The target is a RidA family protein from Pseudoalteromonas prydzensis, with this sequence: MSGITSEETTFEKQIDDIYSTIKKILADYNVGTDAIVKEVIFTTDIEKLKAFIPTRKAHFSDKYPSSSWVEVKRLWSKSHLLEVEVVVVLP

The starting binder is a 117-residue nanobody: QVQLQESGGGLVQPGGSLRLSCAASGSISVLDAVGWYRQAPGKQRELVAAIGDSDDLVYADSVKGRFTISRDNAKNTVYLQMNSLKPEDTAVYYCTAATEDRQVVYWGQGTQVTVSS

The predicted pose of the binder on its target:
Amino acid sequence: MSGITSEETTFEKQIDDIYSTIKKILADYNVGTDAIVKEVIFTTDIEKLKAFIPTRKAHFSDKYPSSSWVEVKRLWSKSHLLEVEVVVVLP
Amino acid sequence: QVQLQESGGGLVQPGGSLRLSCAASGSISVLDAVGWYRQAPGKQRELVAAIGDSDDLVYADSVKGRFTISRDNAKNTVYLQMNSLKPEDTAVYYCTAATEDRQVVYWGQGTQVTVSS
């Protein structure tokens, strides 16, 4: 699955938009975020990603995936502040 | 385990200043980020400011230039200096502490800040 990005204008709104998109995709398979087993986040600003841990956590239940966070010089578009790839296991 | 207790909230006139403090107990050496969130009535909780383990600072656009986050590691305390306060800054302010390793977020109980003439 290609990584999920957002065109929202702020880092915080991109987080919310990305995870809302992921949750919509998961809902099509009748699963929630607890079906995510691995996550990789690419970001242009890792300190902002750390600052928004509480915002990101609100999208998950009690079960959290393994997650790797990597700071990159740029993503595909200048508007993209982060990109999230997930691996999901279906029943 | 970390416990967080906020203080310094209150009623203040527009243009005034307040300094919030957040005292942490327990081990804070595992924290990747400490900071402040706020929640106004009927709105979602939003980031105000954060300071990372490398002392990098993050501010919400709405508070840049007016608010300053700092910490005193010897006292296990995080501060938020709030200047030039506006009515839209009225909210409950929560101290937070987080580590990505354990995906654990600690929250304080909150302190009310009211900016009103």

The site centres on a helical stretch of the target from Glu47 to Lys57, where the nonpolar Ala51, Phe52, Ile53 and Pro54 lie among charged side chains. The nanobody's CDR2 covers the Glu47 and Lys50 end, while CDR3 lies across Ile53, Pro54 and Lys57 and reaches target Tyr64 and Trp69. Between them, binder framework residues Tyr37, Leu47 and Trp107 meet the middle of the stretch. Numbering runs sequentially along each chain and follows no antibody scheme. All structures and binding effects here are computed, not measured.

The first mutation, V105W in CDR3, likely disfavors complex formation. Binder Val105 rests against target Pro54 and Lys57, and with tryptophan there the nanobody can no longer be placed reliably. An indole may be too large for a spot that suits valine, so the starting sequence remains the working design.

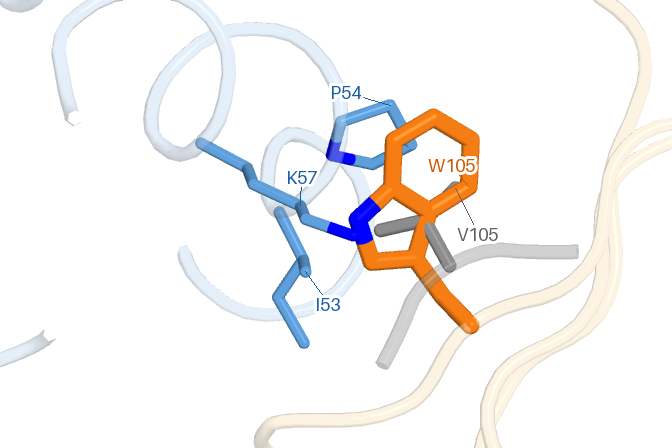
V105W is laid onto the earlier design's pose, with the old side chain gray, the new one orange, and target Ile53, Pro54 and Lys57 blue. Each close-up shows one of several predicted models, with close polar atoms joined by dashes; the text goes by what most predictions agree on, which may be fewer bonds.

One position back, V104L matches the working design in predicted binding. Neither valine nor leucine makes a lasting contact with the target, so the extra carbon has nothing obvious to contribute. Val104 stays.

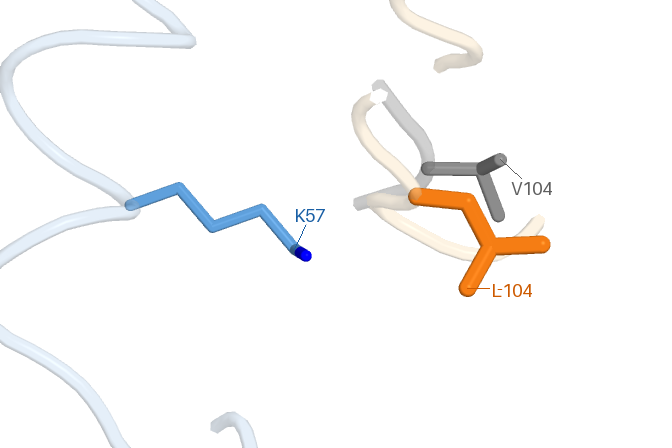
V104L is shown with target Lys57.

The A98I variant, also in CDR3, is expected to lose affinity. Binder Ala98 sets its methyl group against target Ile53, whereas the isoleucine design has no convincing bound arrangement. A larger hydrophobe helps only if there is room for it, and alanine probably fills the available space already.

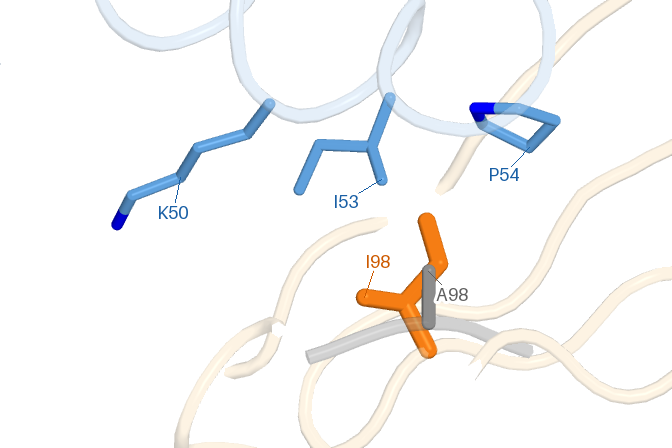
A98I is shown with target Lys50, Ile53 and Pro54.

For Q103V, the modelled affinity holds steady. Gln103 in CDR3 leans on target Tyr64; valine gives up that contact, and its backbone forms a hydrogen bond to target Lys57. The exchange appears roughly even, and the mutation is not kept.

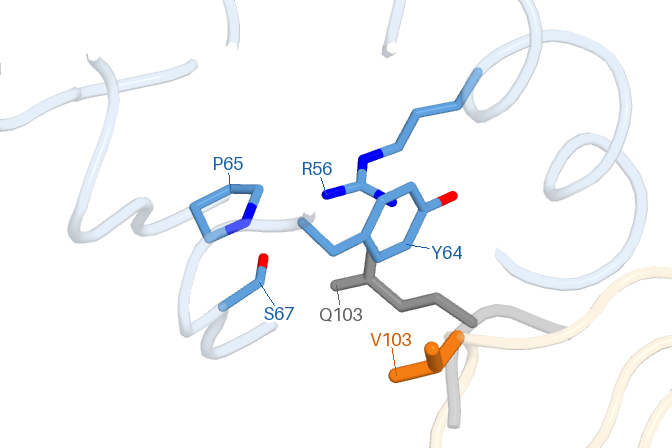
Q103V is shown with target Arg56, Tyr64, Pro65 and Ser67.

After V105N, the predicted affinity is lower. The valine contacts with target Pro54 and Lys57 give way to a complex too uncertain to interpret. Asparagine is close to valine in size but polar, so together with the tryptophan result this suggests a need for a side chain that is both compact and nonpolar.

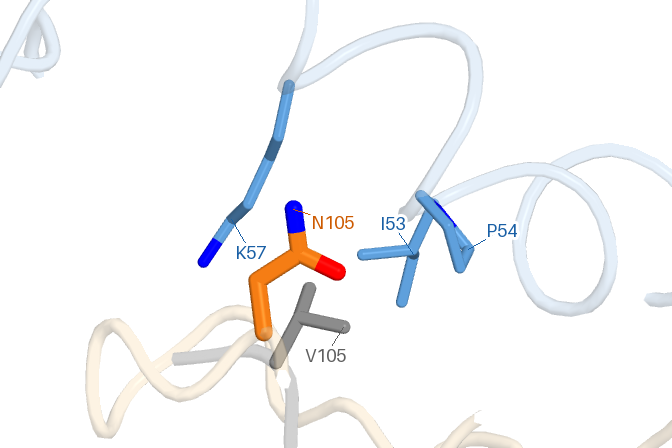
V105N is shown with target Ile53, Pro54 and Lys57.

In CDR2, G52T likely favors complex formation, and by a large margin. Binder Gly52 only grazes target Glu47, while threonine hydrogen-bonds to it and packs against both Glu47 and Lys50. Elsewhere, binder Asp32 now meets target Ile53 and binder Glu100 forms a salt bridge with target Arg56, although binder Glu46 comes near the like charge of target Glu12. Threonine seems to fill a gap with both a hydroxyl and a methyl, and it may also steady a loop that glycine leaves flexible. This becomes the working design.

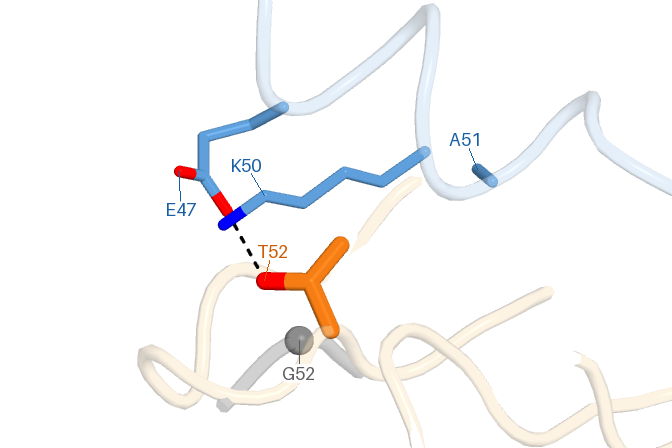
G52T is shown with target Glu47, Lys50 and Ala51.

The T52I variant is predicted to lose a great deal of affinity. Isoleucine still contacts target Glu47 and Lys50 and adds Ala51, but its side chain cannot make the hydrogen bond. Binder Ser54 also loses its bond to Glu47, and binder Asp32 and Ala98 come away from target Ile53 and Pro54, respectively. Covering a carboxylate with hydrocarbon while removing its polar partners is probably costly. Thr52 stays.

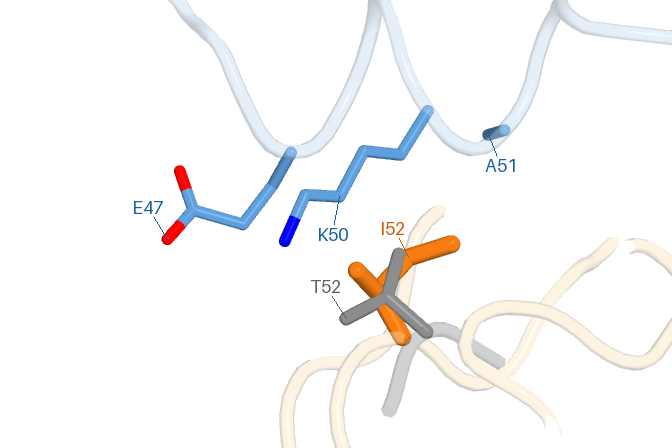
T52I is shown with target Glu47, Lys50 and Ala51.

With S54A in CDR2, the computed affinity is essentially unchanged. Binder Ser54 hydrogen-bonds to target Glu47, which alanine hardly reaches, and binder Tyr37 also loses a bond to the backbone of target Thr55. The contacts alone do not explain why these losses are tolerated, though water may readily replace the serine as a partner. The mutation is not carried forward.

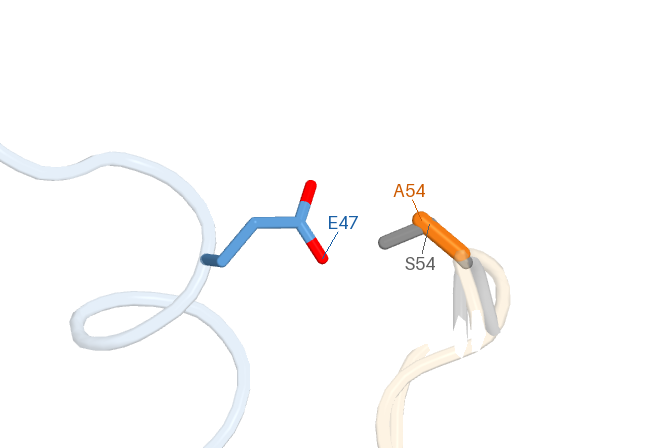
S54A is shown with target Glu47.

T96P, at the base of CDR3, likely leaves complex formation unaffected. Proline packs against target Pro54, which threonine only brushes. Further along the loop, the backbones of binder Thr99 and Asp101 gain hydrogen bonds to target Lys57, while binder Gln103 loses its hold on target Tyr64 and the Pro65 backbone. Gains and losses seem to cancel, and Thr96 is retained.

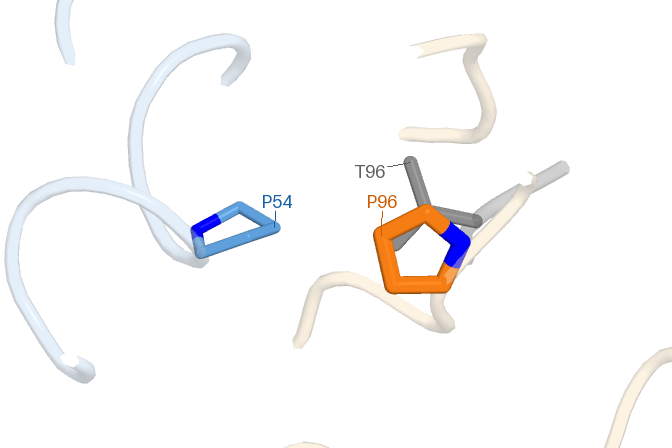
T96P is shown with target Pro54.

T52N is predicted to underperform the working design. Asparagine hydrogen-bonds to both the side chain and the backbone of target Glu47 and still touches Lys50, but it lacks threonine's packing against Glu47. Binder Asp53 and Val58 gain contacts with target Lys50 and Phe52, respectively, without making up the difference. Hydrogen bonding alone thus appears insufficient here, and threonine's compact, branched shape may matter too.

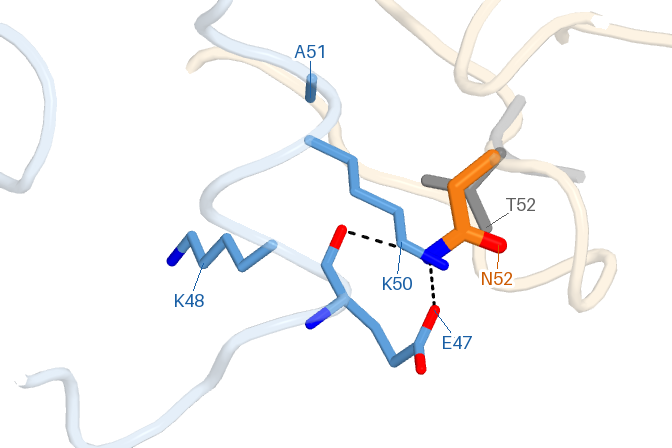
T52N is shown with target Glu47, Lys48, Lys50 and Ala51.

The S54N variant is expected to keep the affinity of the working design. Asparagine preserves serine's hydrogen bond to target Glu47 and adds packing against it, while binder Asp32 and Ala33 settle against target Lys50. These extra contacts bring no clear benefit, so Ser54 stays in this round.

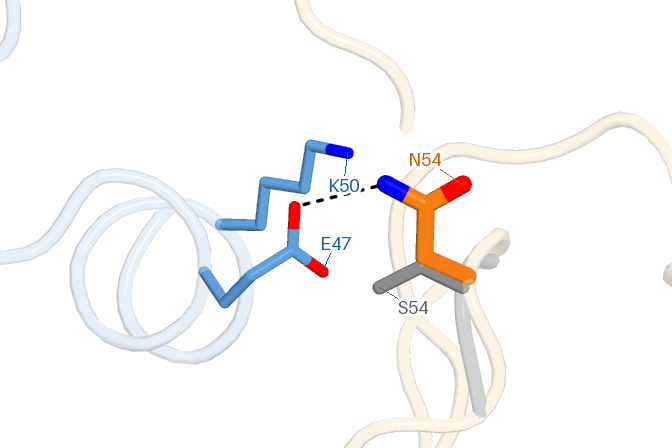
S54N is shown with target Glu47 and Lys50.

For T52K, the predicted affinity declines sharply. Threonine's fit against target Glu47 and Lys50 is replaced by a complex with no dependable geometry. Lysine could in principle pair with the glutamate, but it is probably too long for this space and would bring its charge close to target Lys50.

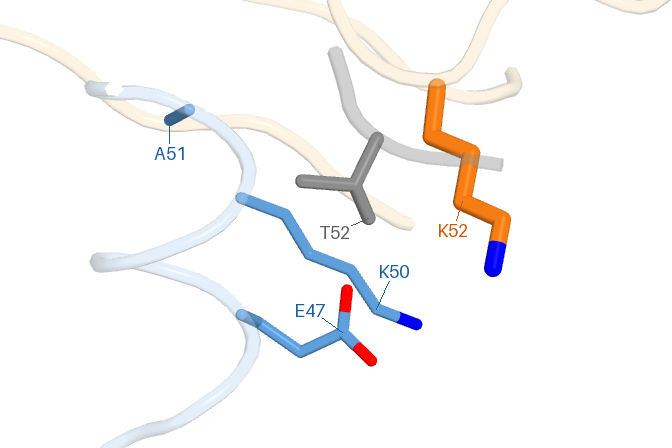
T52K is shown with target Glu47, Lys50 and Ala51.

After D56R in CDR2, the modelled affinity is higher. Binder Asp56 lies against target Glu47, putting two negative charges together. Arginine keeps the packing and forms a salt bridge with target Asp45, so the gain plausibly comes from exchanging repulsion for attraction at this acidic edge. D56R joins G52T in the working design.

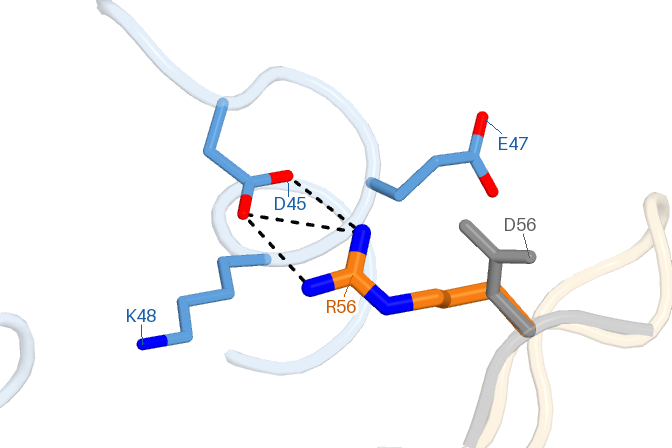
D56R is shown with target Asp45, Glu47 and Lys48.

Together, S54N and T99S likely favor complex formation. Binder Asn54 again adds packing to the hydrogen bond that serine makes with target Glu47. In CDR3, Thr99 only skims target Ile53, and serine lightly touches both Ile53 and Lys57. Binder Ala33 gains contact with target Lys50, while binder Glu100 approaches the like charge of target Glu39. S54N alone made no clear difference before D56R was present, and T99S is not tested alone, so the gain cannot be assigned to either. Both enter the working design.

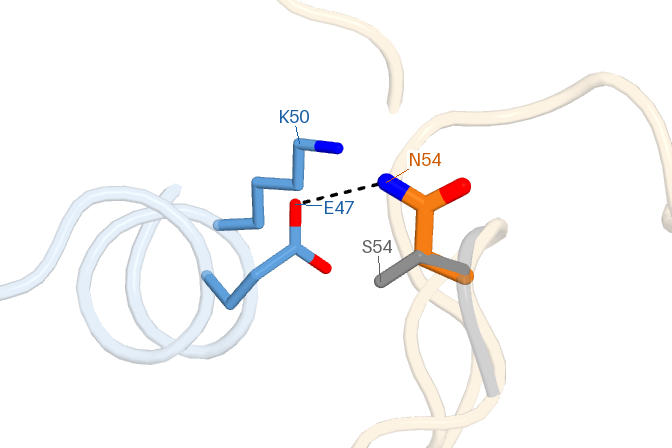
S54N is shown with target Glu47 and Lys50.

D101S comes out level with the working design in predicted binding. Neither side chain at this CDR3 position holds a contact with the target, which may be why removing a negative charge here does so little. Asp101 is retained.

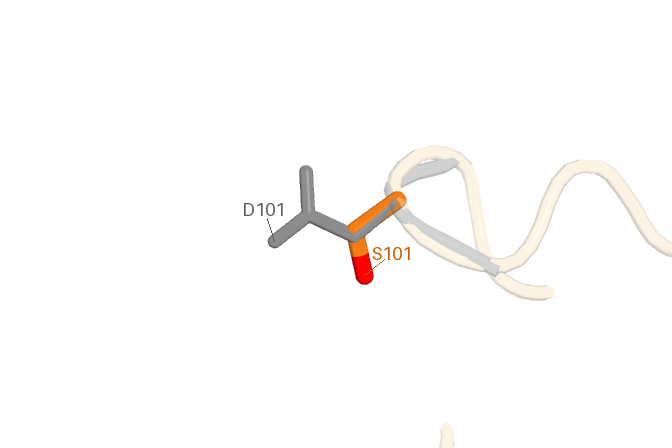
D101S is shown with no target residue close enough to be drawn.

The design carrying D32F and A33Y in CDR1 is expected to lose substantial affinity. Binder Asp32 lies against target Lys50 and Ile53, whereas phenylalanine finds no stable partner. Binder Ala33 touches target Lys50, and tyrosine extends that contact to Ala51 and Pro54, with a hydrogen bond to the Ala51 backbone. CDR3 changes too: its Arg102 now meets target Ile53 and Trp69, but its Ala98 leaves target Pro54, and its Glu100 loses the salt bridge to target Arg56 along with the unfavorable approach to Glu39. The added bulk may displace CDR3, though the two mutations cannot be separated. Neither is kept.

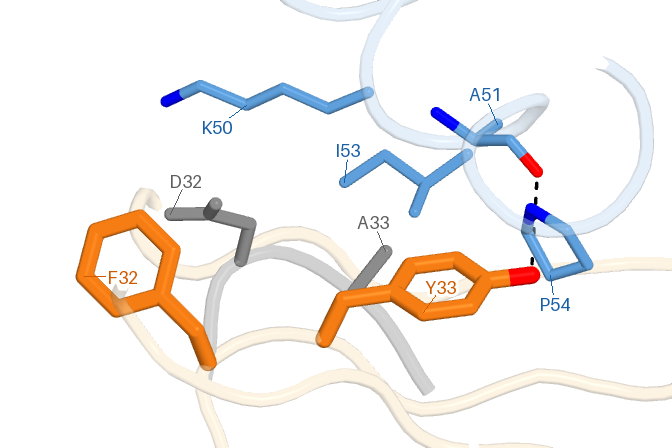
D32F and A33Y are shown with target Lys50, Ala51, Ile53 and Pro54.

For L31F, also in CDR1, the computed affinity holds steady. Neither leucine nor phenylalanine engages the target consistently, so the ring appears to add nothing at the interface. Leu31 stays.

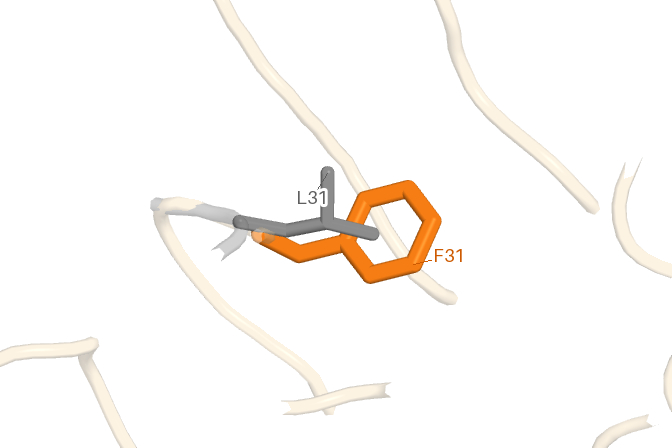
L31F is shown with no target residue near enough to be drawn.

The best design overall carries G52T, S54N, D56R and T99S. Its interface is confidently modelled, and it is predicted to bind far better than the start. Its sequence is: QVQLQESGGGLVQPGGSLRLSCAASGSISVLDAVGWYRQAPGKQRELVAAITDNDRLVYADSVKGRFTISRDNAKNTVYLQMNSLKPEDTAVYYCTAASEDRQVVYWGQGTQVTVSS

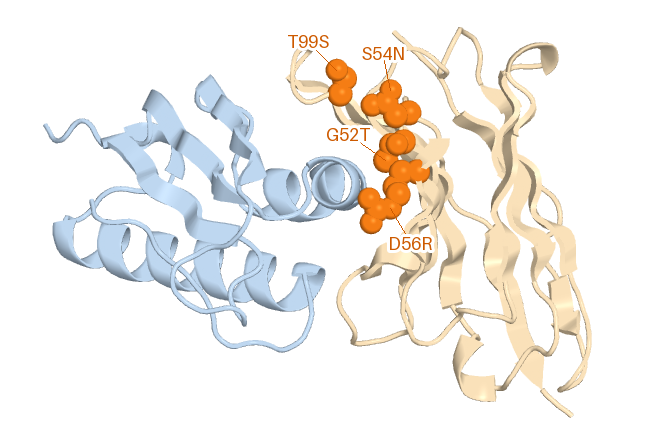
The whole final complex is shown with the target pale blue, the binder pale orange, and the side chains that differ from the start as orange spheres.

Against this target, the predictions favor above all a CDR2 that complements target Asp45, Glu47 and Lys50. Binder position 52 does best with threonine, which both donates a hydrogen bond and packs closely; asparagine is worse, and glycine, isoleucine and lysine are far worse. Position 56 prefers arginine, which reaches target Asp45, to aspartate. Position 54 tolerates serine, alanine or asparagine, with asparagine favored when it arrives with Ser99 in a design already carrying D56R.

Over target Ile53 and Pro54, the predictions favor small nonpolar side chains, namely binder Ala98 and Val105. Binder Tyr37, Leu47 and Trp107 complete the central contact, and salt bridges link binder Asp53 to target Lys50 and binder Glu100 to target Arg56 and Lys57, although no mutation tests these five positions. The changes to avoid are added bulk at binder 98 or 105, a polar side chain at 105, and aromatic rings at 32 and 33 together. The substitutions at binder 96 and 103 merely trade contacts, and those at 31, 101 and 104, which sit away from steady contact with the target, leave predicted binding about where it was.